# Fitting a nanobody to an acidic site on a peptidoglycan ligase

A surface rich in carboxylates poses a chemical problem: a binder must displace the water around those charges and offer hydrogen bonds or opposite charges in return. Such a site, where acidic loops lie beside lysines and aromatic rings, occurs on UDP-N-acetylmuramoyl-L-alanyl-D-glutamate-2,6-diaminopimelate ligase from the Parcubacteria group. All structures and outcomes here are computed, with no binding measured.

Target sequence, possibly a single domain: MIKIVIVNNFQENRINQLIQRVFSKNFPTEILVTHINNLKNVILGNNNLYVIYNSDDDSINKIIKEIDCQKIDFGFNDEADFKVSDANITNDAINFKLNFKGNSVPIWLKNDSHTNNADEIYNFLSIICAGNLLGLNIIEISESLNG

Starting nanobody (VHH): QVQLQESGGGLVQAGGSLRLSCAASERTISRYSVGWFRQGPGKEREFAAAIRRRNGVTYYADSVKGRFTISRDNDKNTVYLQMNSLKPDDTAVYYCAAAEKVPSYRVGPEDAYDYWGQGTQVTVSS

Predicted structure:
């Protein structure tokens, strides 16, 4: 039964790969990724679903606010529920501080994409946020992400 | 320091509508996440609705979902609470409250908000 919906417009295939890596054994049917334009169809009046989204993305912000659901966000902005700071991206690694409920947790992750852009940070944040909502601690999720 | 002033309260028949306004001093409403709280007779103050500063996402208590709508007009320096299908149980003093940063899990607790208005009375008659 779907409990969590990750919204992502451009990285759905990558997010699906990460979902399978982290959740396939313990939560095989609980997490779905979808484009923002499909979100209303996925929810279908089930307002108990948690929707996870990038609040740095204004195109998502415009639509998500009109949808009746439980909303958890991530990003670099100062109001994000899962907030990234001190990010450093190399070809081999991504590290940052994750700020969440008053705690600051250092995160180190392999950079599978071998690029210097923030997309992979957002992809990882989607998975960390989803796993934490399902009761996993951030260390467990990070270890699963690294493989 | 922001000063908040509520307006738009009054007496209304059950099933009716009211629109509350929360105006901020010196054109500063855009700097804050804003919540509406209410306190009914003999009850503790409770969360009703909130709108976040950064992305404008709204949150509602279960008791008001579908009937109340919070919105912000930065040009008028005002946050509104549109209240439709009013019930006698909606009778309360309504307060607006503001803070610069309110994560979604903090919209309900009163201590997440730093600045408070004096309140406006809404009375819903049967």
């Amino acid at each position: 039964m779907i409990k969590i919906v990750i919204v992502n417009n451009f990285q759905e295939n990558r997010i699906n790969q990460l979902i399978q890596r982290v959740f396939s054994k313990n939560f095989p049917t609980e997490i779905l990724v979808t484009h923002i334009n499909n979100l209303k169809n996925v929810i279908l009046g089930n307002n108990n679903l948690y929707v996870i989204y990038n609040s740095d993305d204004d195109s998502i912000n415009k639509i998500i606010k009109e949808i009746d659901c439980q909303k958890i966000d991530f990003g670099f902005n100062d109001e994000a529920d899962f907030k990234v700071s001190d990010a450093n991206i190399t070809n081999d690694a991504i590290n940052f501080k994750l700020n969440f409920k008053g705690n600051s947790v250092p995160i180190w992750l392999k950079n599978d994409s071998h690029t210097n852009n923030a997309d992979e940070i957002y992809n990882f944040l989607s998975i960390i946020c989803a796993g934490n909502l399902l009761g996993l601690n951030i260390i467990e999720i990070s270890e699963s992400l690294n493989g | 320091q922001v000063q908040l002033q509520e307006s738009g309260g009054g007496l209304v028949q059950a099933g009716g509508s009211l629109r509350l306004s929360c105006a901020a001093s010196e054109r500063t409403i855009s700097r804050y996440s804003v919540g509406w709280f209410r306190q009914g007779p003999g009850k503790e103050r409770e969360f009703a609705a909130a709108i976040r500063r950064r992305n404008g996402v709204t949150y509602y208590a279960d008791s008001v979902k579908g009937r109340f709508t919070i919105s912000r007009d930065n040009d008028k320096n005002t946050v509104y609470l549109q209240m439709n299908s009013l019930k006698p149980d909606d009778t309360a003093v309504y307060y607006c409250a503001a803070a610069e940063k309110v994560p979604s899990y903090r919209v309900g607790p009163e201590d997440a908000y730093d600045y408070w208005g004096q309140g406006t009375q809404v009375t819903v008659s049967s």

Residues are numbered sequentially along each chain, not by an antibody scheme. Every substitution is in the nanobody, and each round is built on and compared with the running best, initially the starting design.

In the starting model, CDR2 and CDR3 make most of the contacts. The nanobody's S33, R52, R53, R54 and V102 converge on target E79, while its S104 hydrogen-bonds to target D81.

## Round 1: G56I

G56 in CDR2 only grazes target K65. With isoleucine here, predicted affinity decreases, and the variant is set aside. No reliable pose emerges, but a bulky, branched hydrophobic side chain may fit poorly in this loop.

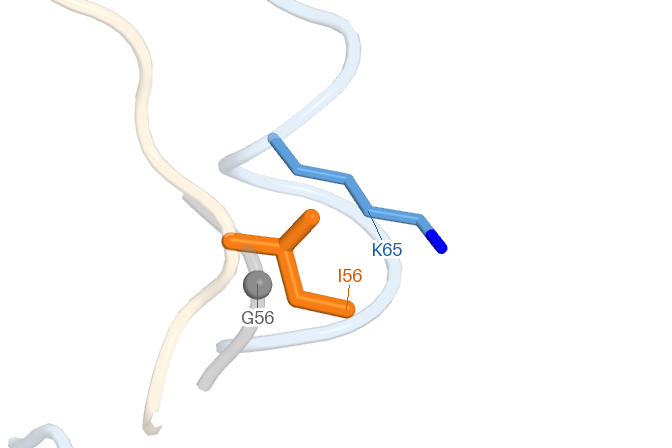
G56I beside target K65, with the old residue gray, the new one orange and the target blue. Here and below, any dashes link polar atoms that lie close in one sampled model; some don't hold up in repeat predictions, and the text doesn't count them.

## Round 2: R54T+P103K+R106L

R54 in CDR2 lies against target N77 and E79, bonding to E79 through its backbone. In CDR3, P103 brushes target E79 and D81, and R106 has no consistent partner. The modelled interface deteriorates sharply, so the starting design stays. Without a dependable pose, the loss cannot be assigned to any one substitution.

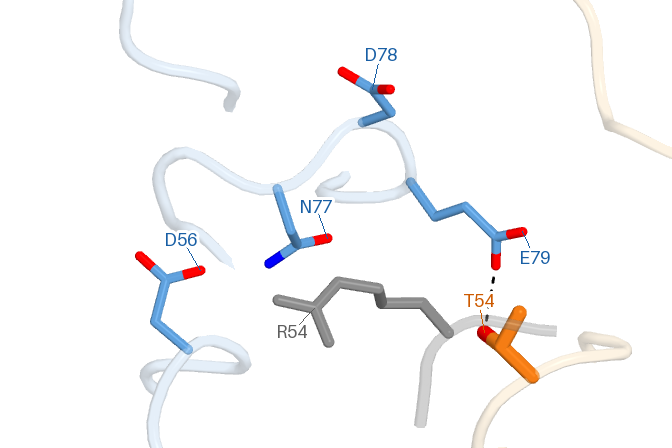
R54T with target D56, N77, D78 and E79.

## Round 3: G56D

Aspartate now replaces the glycine at the edge of target K65. Predicted affinity is essentially unchanged, and the substitution is not kept. D56 also only skims the lysine, forming no salt bridge. Glycine is apparently not essential, so the trouble with isoleucine probably lies in its shape or hydrophobicity.

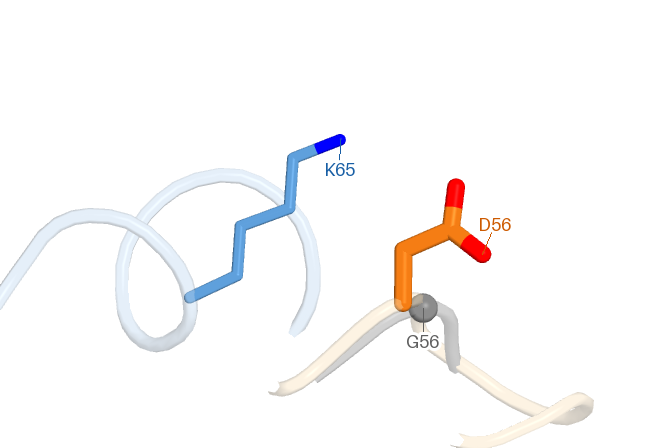
G56D beside target K65.

## Round 4: Y59F

Y59 in CDR2 makes glancing contact with target Y53 and K71, and phenylalanine removes only its hydroxyl. Predicted affinity is much lower, and tyrosine stays. The complex cannot be placed reliably, and the original light contacts do not explain so large a loss.

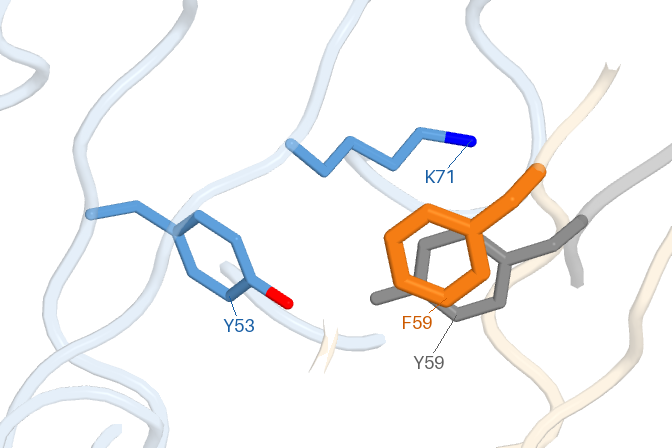
Y59F near target Y53 and K71.

## Round 5: N55S

N55 in CDR2 hydrogen-bonds to target Y53 and N61 and rests against the latter. Serine lowers predicted affinity and is discarded. The pose is uncertain, but the shorter side chain probably cannot span the partners that the amide reaches.

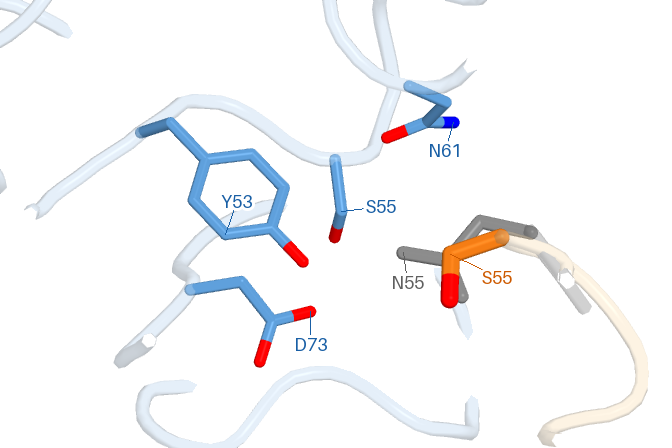
N55S among target Y53, S55, N61 and D73.

## Round 6: V57A

V57 in CDR2 nestles against target K65 and K71. On trimming it to alanine, the modelled interface deteriorates greatly, with no trustworthy pose, so valine remains. Lysines have long hydrocarbon stems, and valine's methyl groups plausibly supply nonpolar contact that alanine cannot.

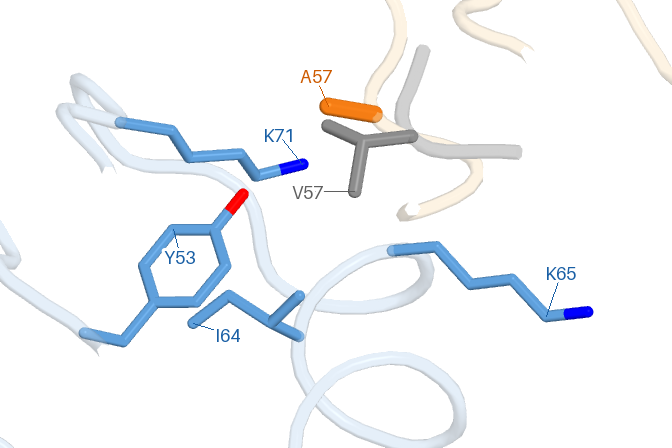
V57A with target Y53, I64, K65 and K71.

## Round 7: K101N+V102L+Y105L

In CDR3, the nanobody's K101 leans on target D78, and V102 bonds through its backbone to target E79. Y105 lies against the target's own K101 and hydrogen-bonds to its backbone. Predicted affinity increases, making this variant the running best.

N101 and L102 preserve the earlier contacts. L105 sits against target I72, D81 and K101, with a backbone hydrogen bond to D81. Elsewhere, R54 gains a salt bridge to target D58, P103 settles against target D81, and S104 bonds to the backbone of target K71. The loops may have resettled together, and no single substitution can take the credit.

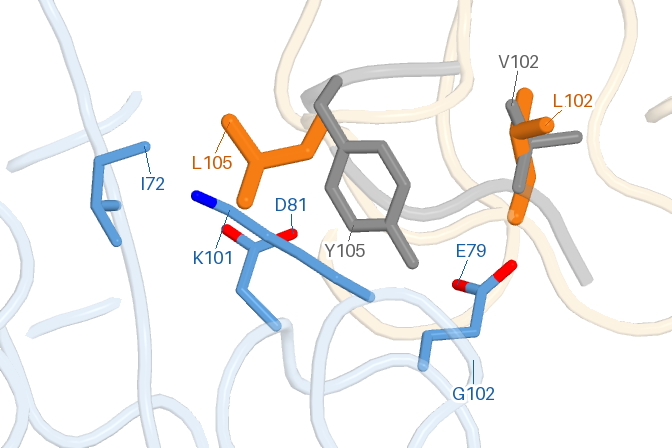
Y105L and V102L with target I72, E79, D81, K101 and G102.

## Round 8: N55G+L105N

N55 currently bonds to target Y53 and touches N61, while L105 contacts target I72, D81 and K101. Predicted affinity falls steeply, and the pair is rejected. No convincing pose results. Losing the amide at 55, the hydrophobic side chain at 105, or both could be responsible.

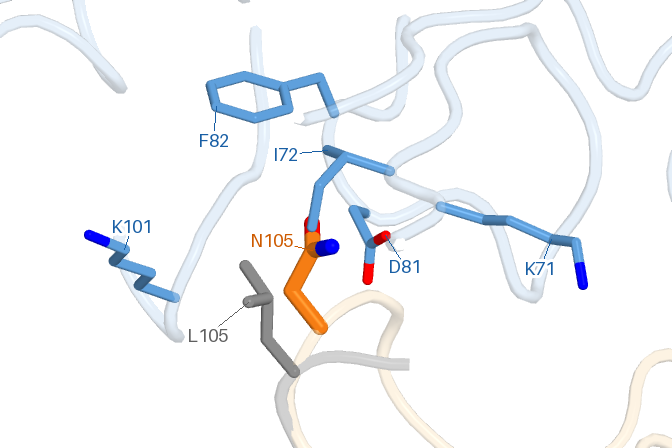
L105N, laid onto the earlier design's pose, with target K71, I72, D81, F82 and K101.

## Round 9: L105Y

The leucine against target I72, D81 and K101 reverts to tyrosine. The modelled interface improves, giving a new running best that retains K101N+V102L.

Y105 packs against target F100 and K101 and recovers its hydrogen bond to the K101 backbone. R52 gains a salt bridge to target D81, although the round 7 contacts of P103 and S104 fade. A ring with a polar tip seems to suit this spot better than leucine, which suggests that the earlier gain came from position 101, 102 or both.

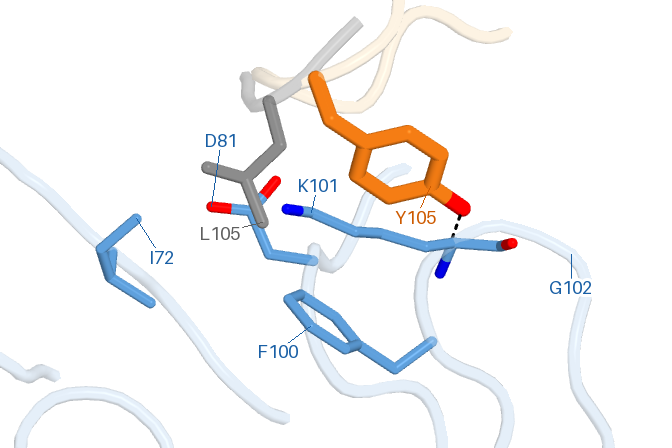
L105Y with target I72, D81, F100, K101 and G102.

## Round 10: R53S+N101K+P103A

R53 in CDR2 forms a salt bridge with target D78 and a backbone hydrogen bond to E79. N101 rests on both acids, and P103 lightly meets target E79, A80 and D81. Predicted affinity is lower, so the running best stands.

S53 loses both interactions and only grazes E79, the new lysine packs against D78 alone, and A103 remains peripheral. Thinner contact with this acidic loop is a likely cause, though the substitutions cannot be separated.

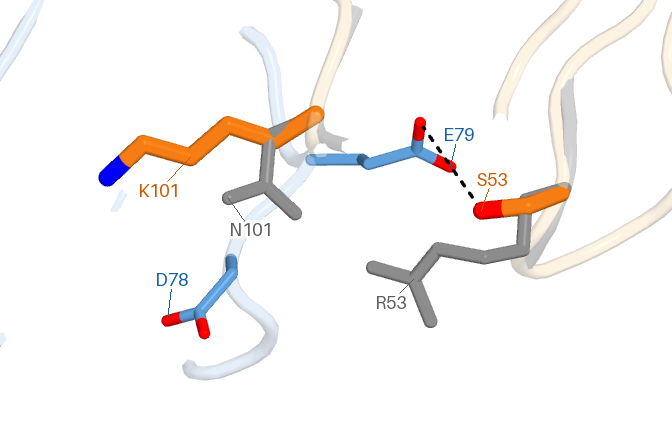
N101K and R53S beside target D78 and E79.

## Round 11: R54T+P103K

R54 lies along target N77 and E79, with a backbone bond to E79, while P103 has only faint contact with target E79, A80 and D81. Predicted affinity is higher, and both substitutions enter the running best.

T54 keeps the backbone bond and adds its hydroxyl as a partner for E79. K103 hydrogen-bonds to the backbone of target D78 and A80. Y105 gains contact with target D81, while R53 loses its salt bridge to D78. The new hydrogen bonds plausibly outweigh that loss. The contrast with round 2 casts suspicion on R106L, although positions 101 and 102 also differ.

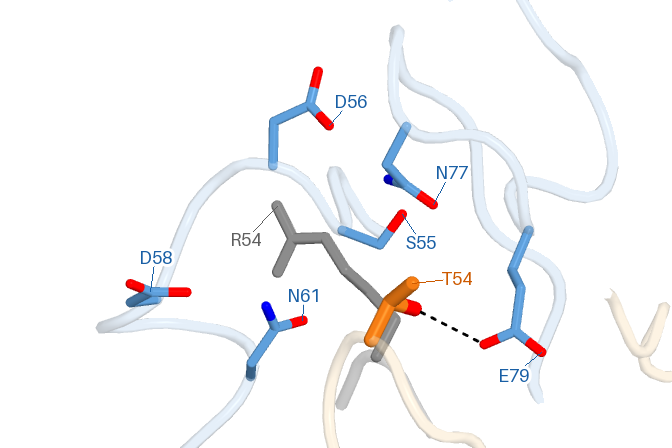
R54T with target S55, D56, D58, N61, N77 and E79.

## Round 12: Y105R

Y105 now contacts target D81, F100 and K101 and bonds to the K101 backbone. Arginine brings a large decrease in predicted affinity and is not adopted. No reliable pose is found. Although D81 is near, a positive charge beside the target's lysine may be a poor exchange for ring packing.

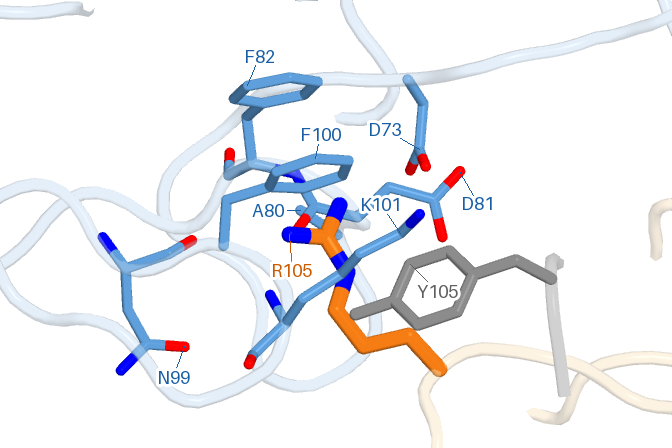
Y105R, laid onto the earlier design's pose, with target D73, A80, D81, F82, N99, F100 and K101.

## Round 13: N101K+R106L

N101 sits against target D78 and E79, whereas R106 has no lasting target contact. The modelled interface deteriorates markedly, and the running best is kept. The pose is unresolved. Each substitution has appeared in an earlier losing combination, so both are suspect, and the contacts do not show why R106 would matter.

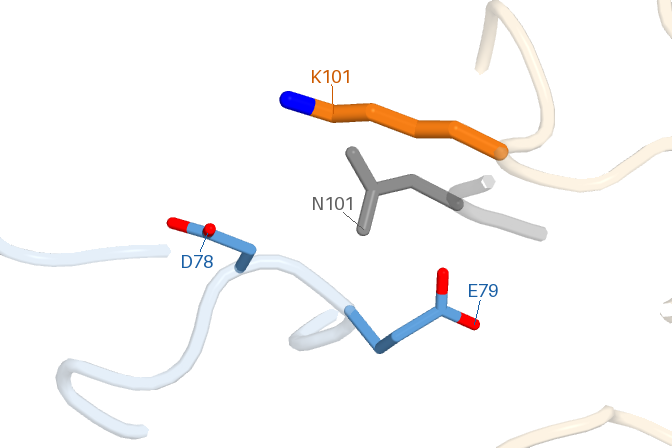
N101K beside target D78 and E79.

## Round 14: T54N+N101E+Y105W

T54 hydrogen-bonds to target E79, N101 touches target D78 and E79, and Y105 lies against target D81, F100 and K101. Predicted affinity is far lower, and none of these substitutions is retained. With no dependable pose, the candidate causes include glutamate repelling the acidic loop, tryptophan crowding its neighbours and the loss of threonine's hydroxyl.

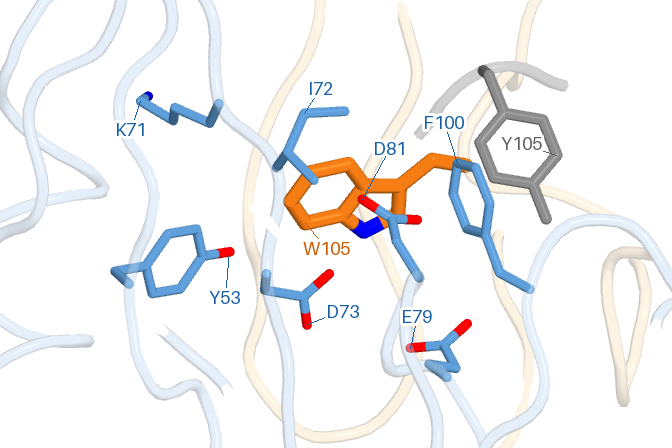
Y105W, laid onto the earlier design's pose, with target Y53, K71, I72, D73, E79, D81 and F100.

## Round 15: R52F+R53L

R52 in CDR2 forms salt bridges with target D73 and D81 and bonds to the E79 backbone. R53 bonds to E79 through its own backbone. Predicted affinity decreases drastically, so both arginines stay. No credible pose remains. Hydrophobic replacements would leave carboxylates without charged partners, though R52's share of the loss is not isolated.

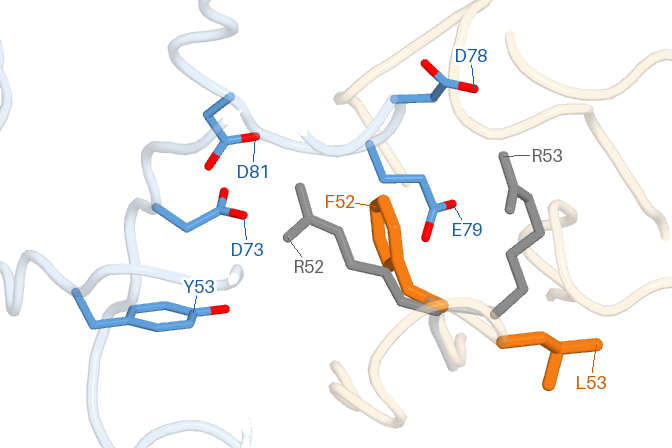
R52F and R53L, laid onto the earlier design's pose, with target Y53, D73, D78, E79 and D81.

## Round 16: N101P

Proline replaces the asparagine resting on target D78 and E79. The modelled interface deteriorates severely, without a reliable pose, and asparagine is kept. Proline restricts the backbone and may distort CDR3 just before L102, whose backbone bonds to E79.

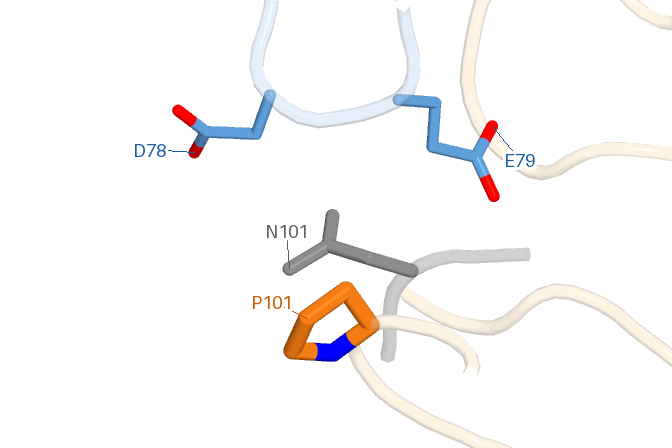
N101P beside target D78 and E79.

## What the target wants from a binder

The best design overall comes from round 11 and carries R54T+K101N+V102L+P103K. Its predicted affinity is far higher than the starting design's, and its interface is modelled with confidence.

Final sequence: QVQLQESGGGLVQAGGSLRLSCAASERTISRYSVGWFRQGPGKEREFAAAIRRTNGVTYYADSVKGRFTISRDNDKNTVYLQMNSLKPDDTAVYYCAAAENLKSYRVGPEDAYDYWGQGTQVTVSS

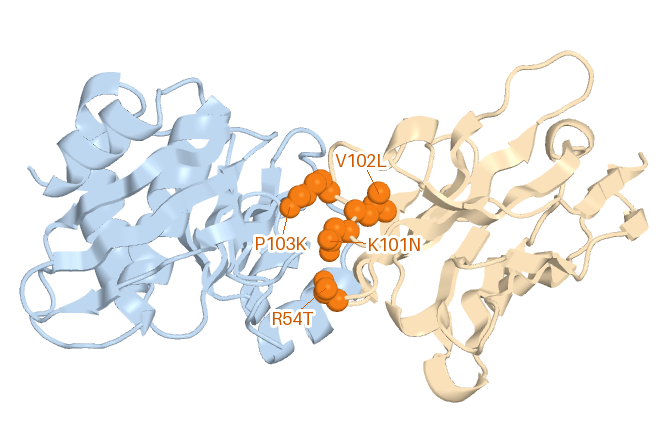
The final complex, with the target pale blue, the nanobody pale orange and the side chains that differ from the start as orange spheres.

The predictions favor surrounding target E79 with hydrogen bonds, from the small hydroxyl side chains of S33 and T54 and the backbones of residues 53, 54 and 102. Positive charge works where it has specific partners: R52 with target D73 and D81, and K103 with the backbone of target D78 and A80. S104 adds hydrogen bonds to target D81, and the nanobody's framework K65 pairs with target D68.

Around this core, the models favor an amide at 55 for target Y53 and N61, valine at 57 against target K65, and tyrosine at 105 against target F100 and K101. Neutral N101 and hydrophobic L102 are favored as a pair.

The predictions argue against shortening residue 55 or 57, removing the hydroxyl of Y59, and placing isoleucine at 56, proline at 101 or arginine at 105. Hydrophobic replacements for R52, R53 and R106, and charged replacements for N101, are also best avoided, although that evidence comes only from combined substitutions.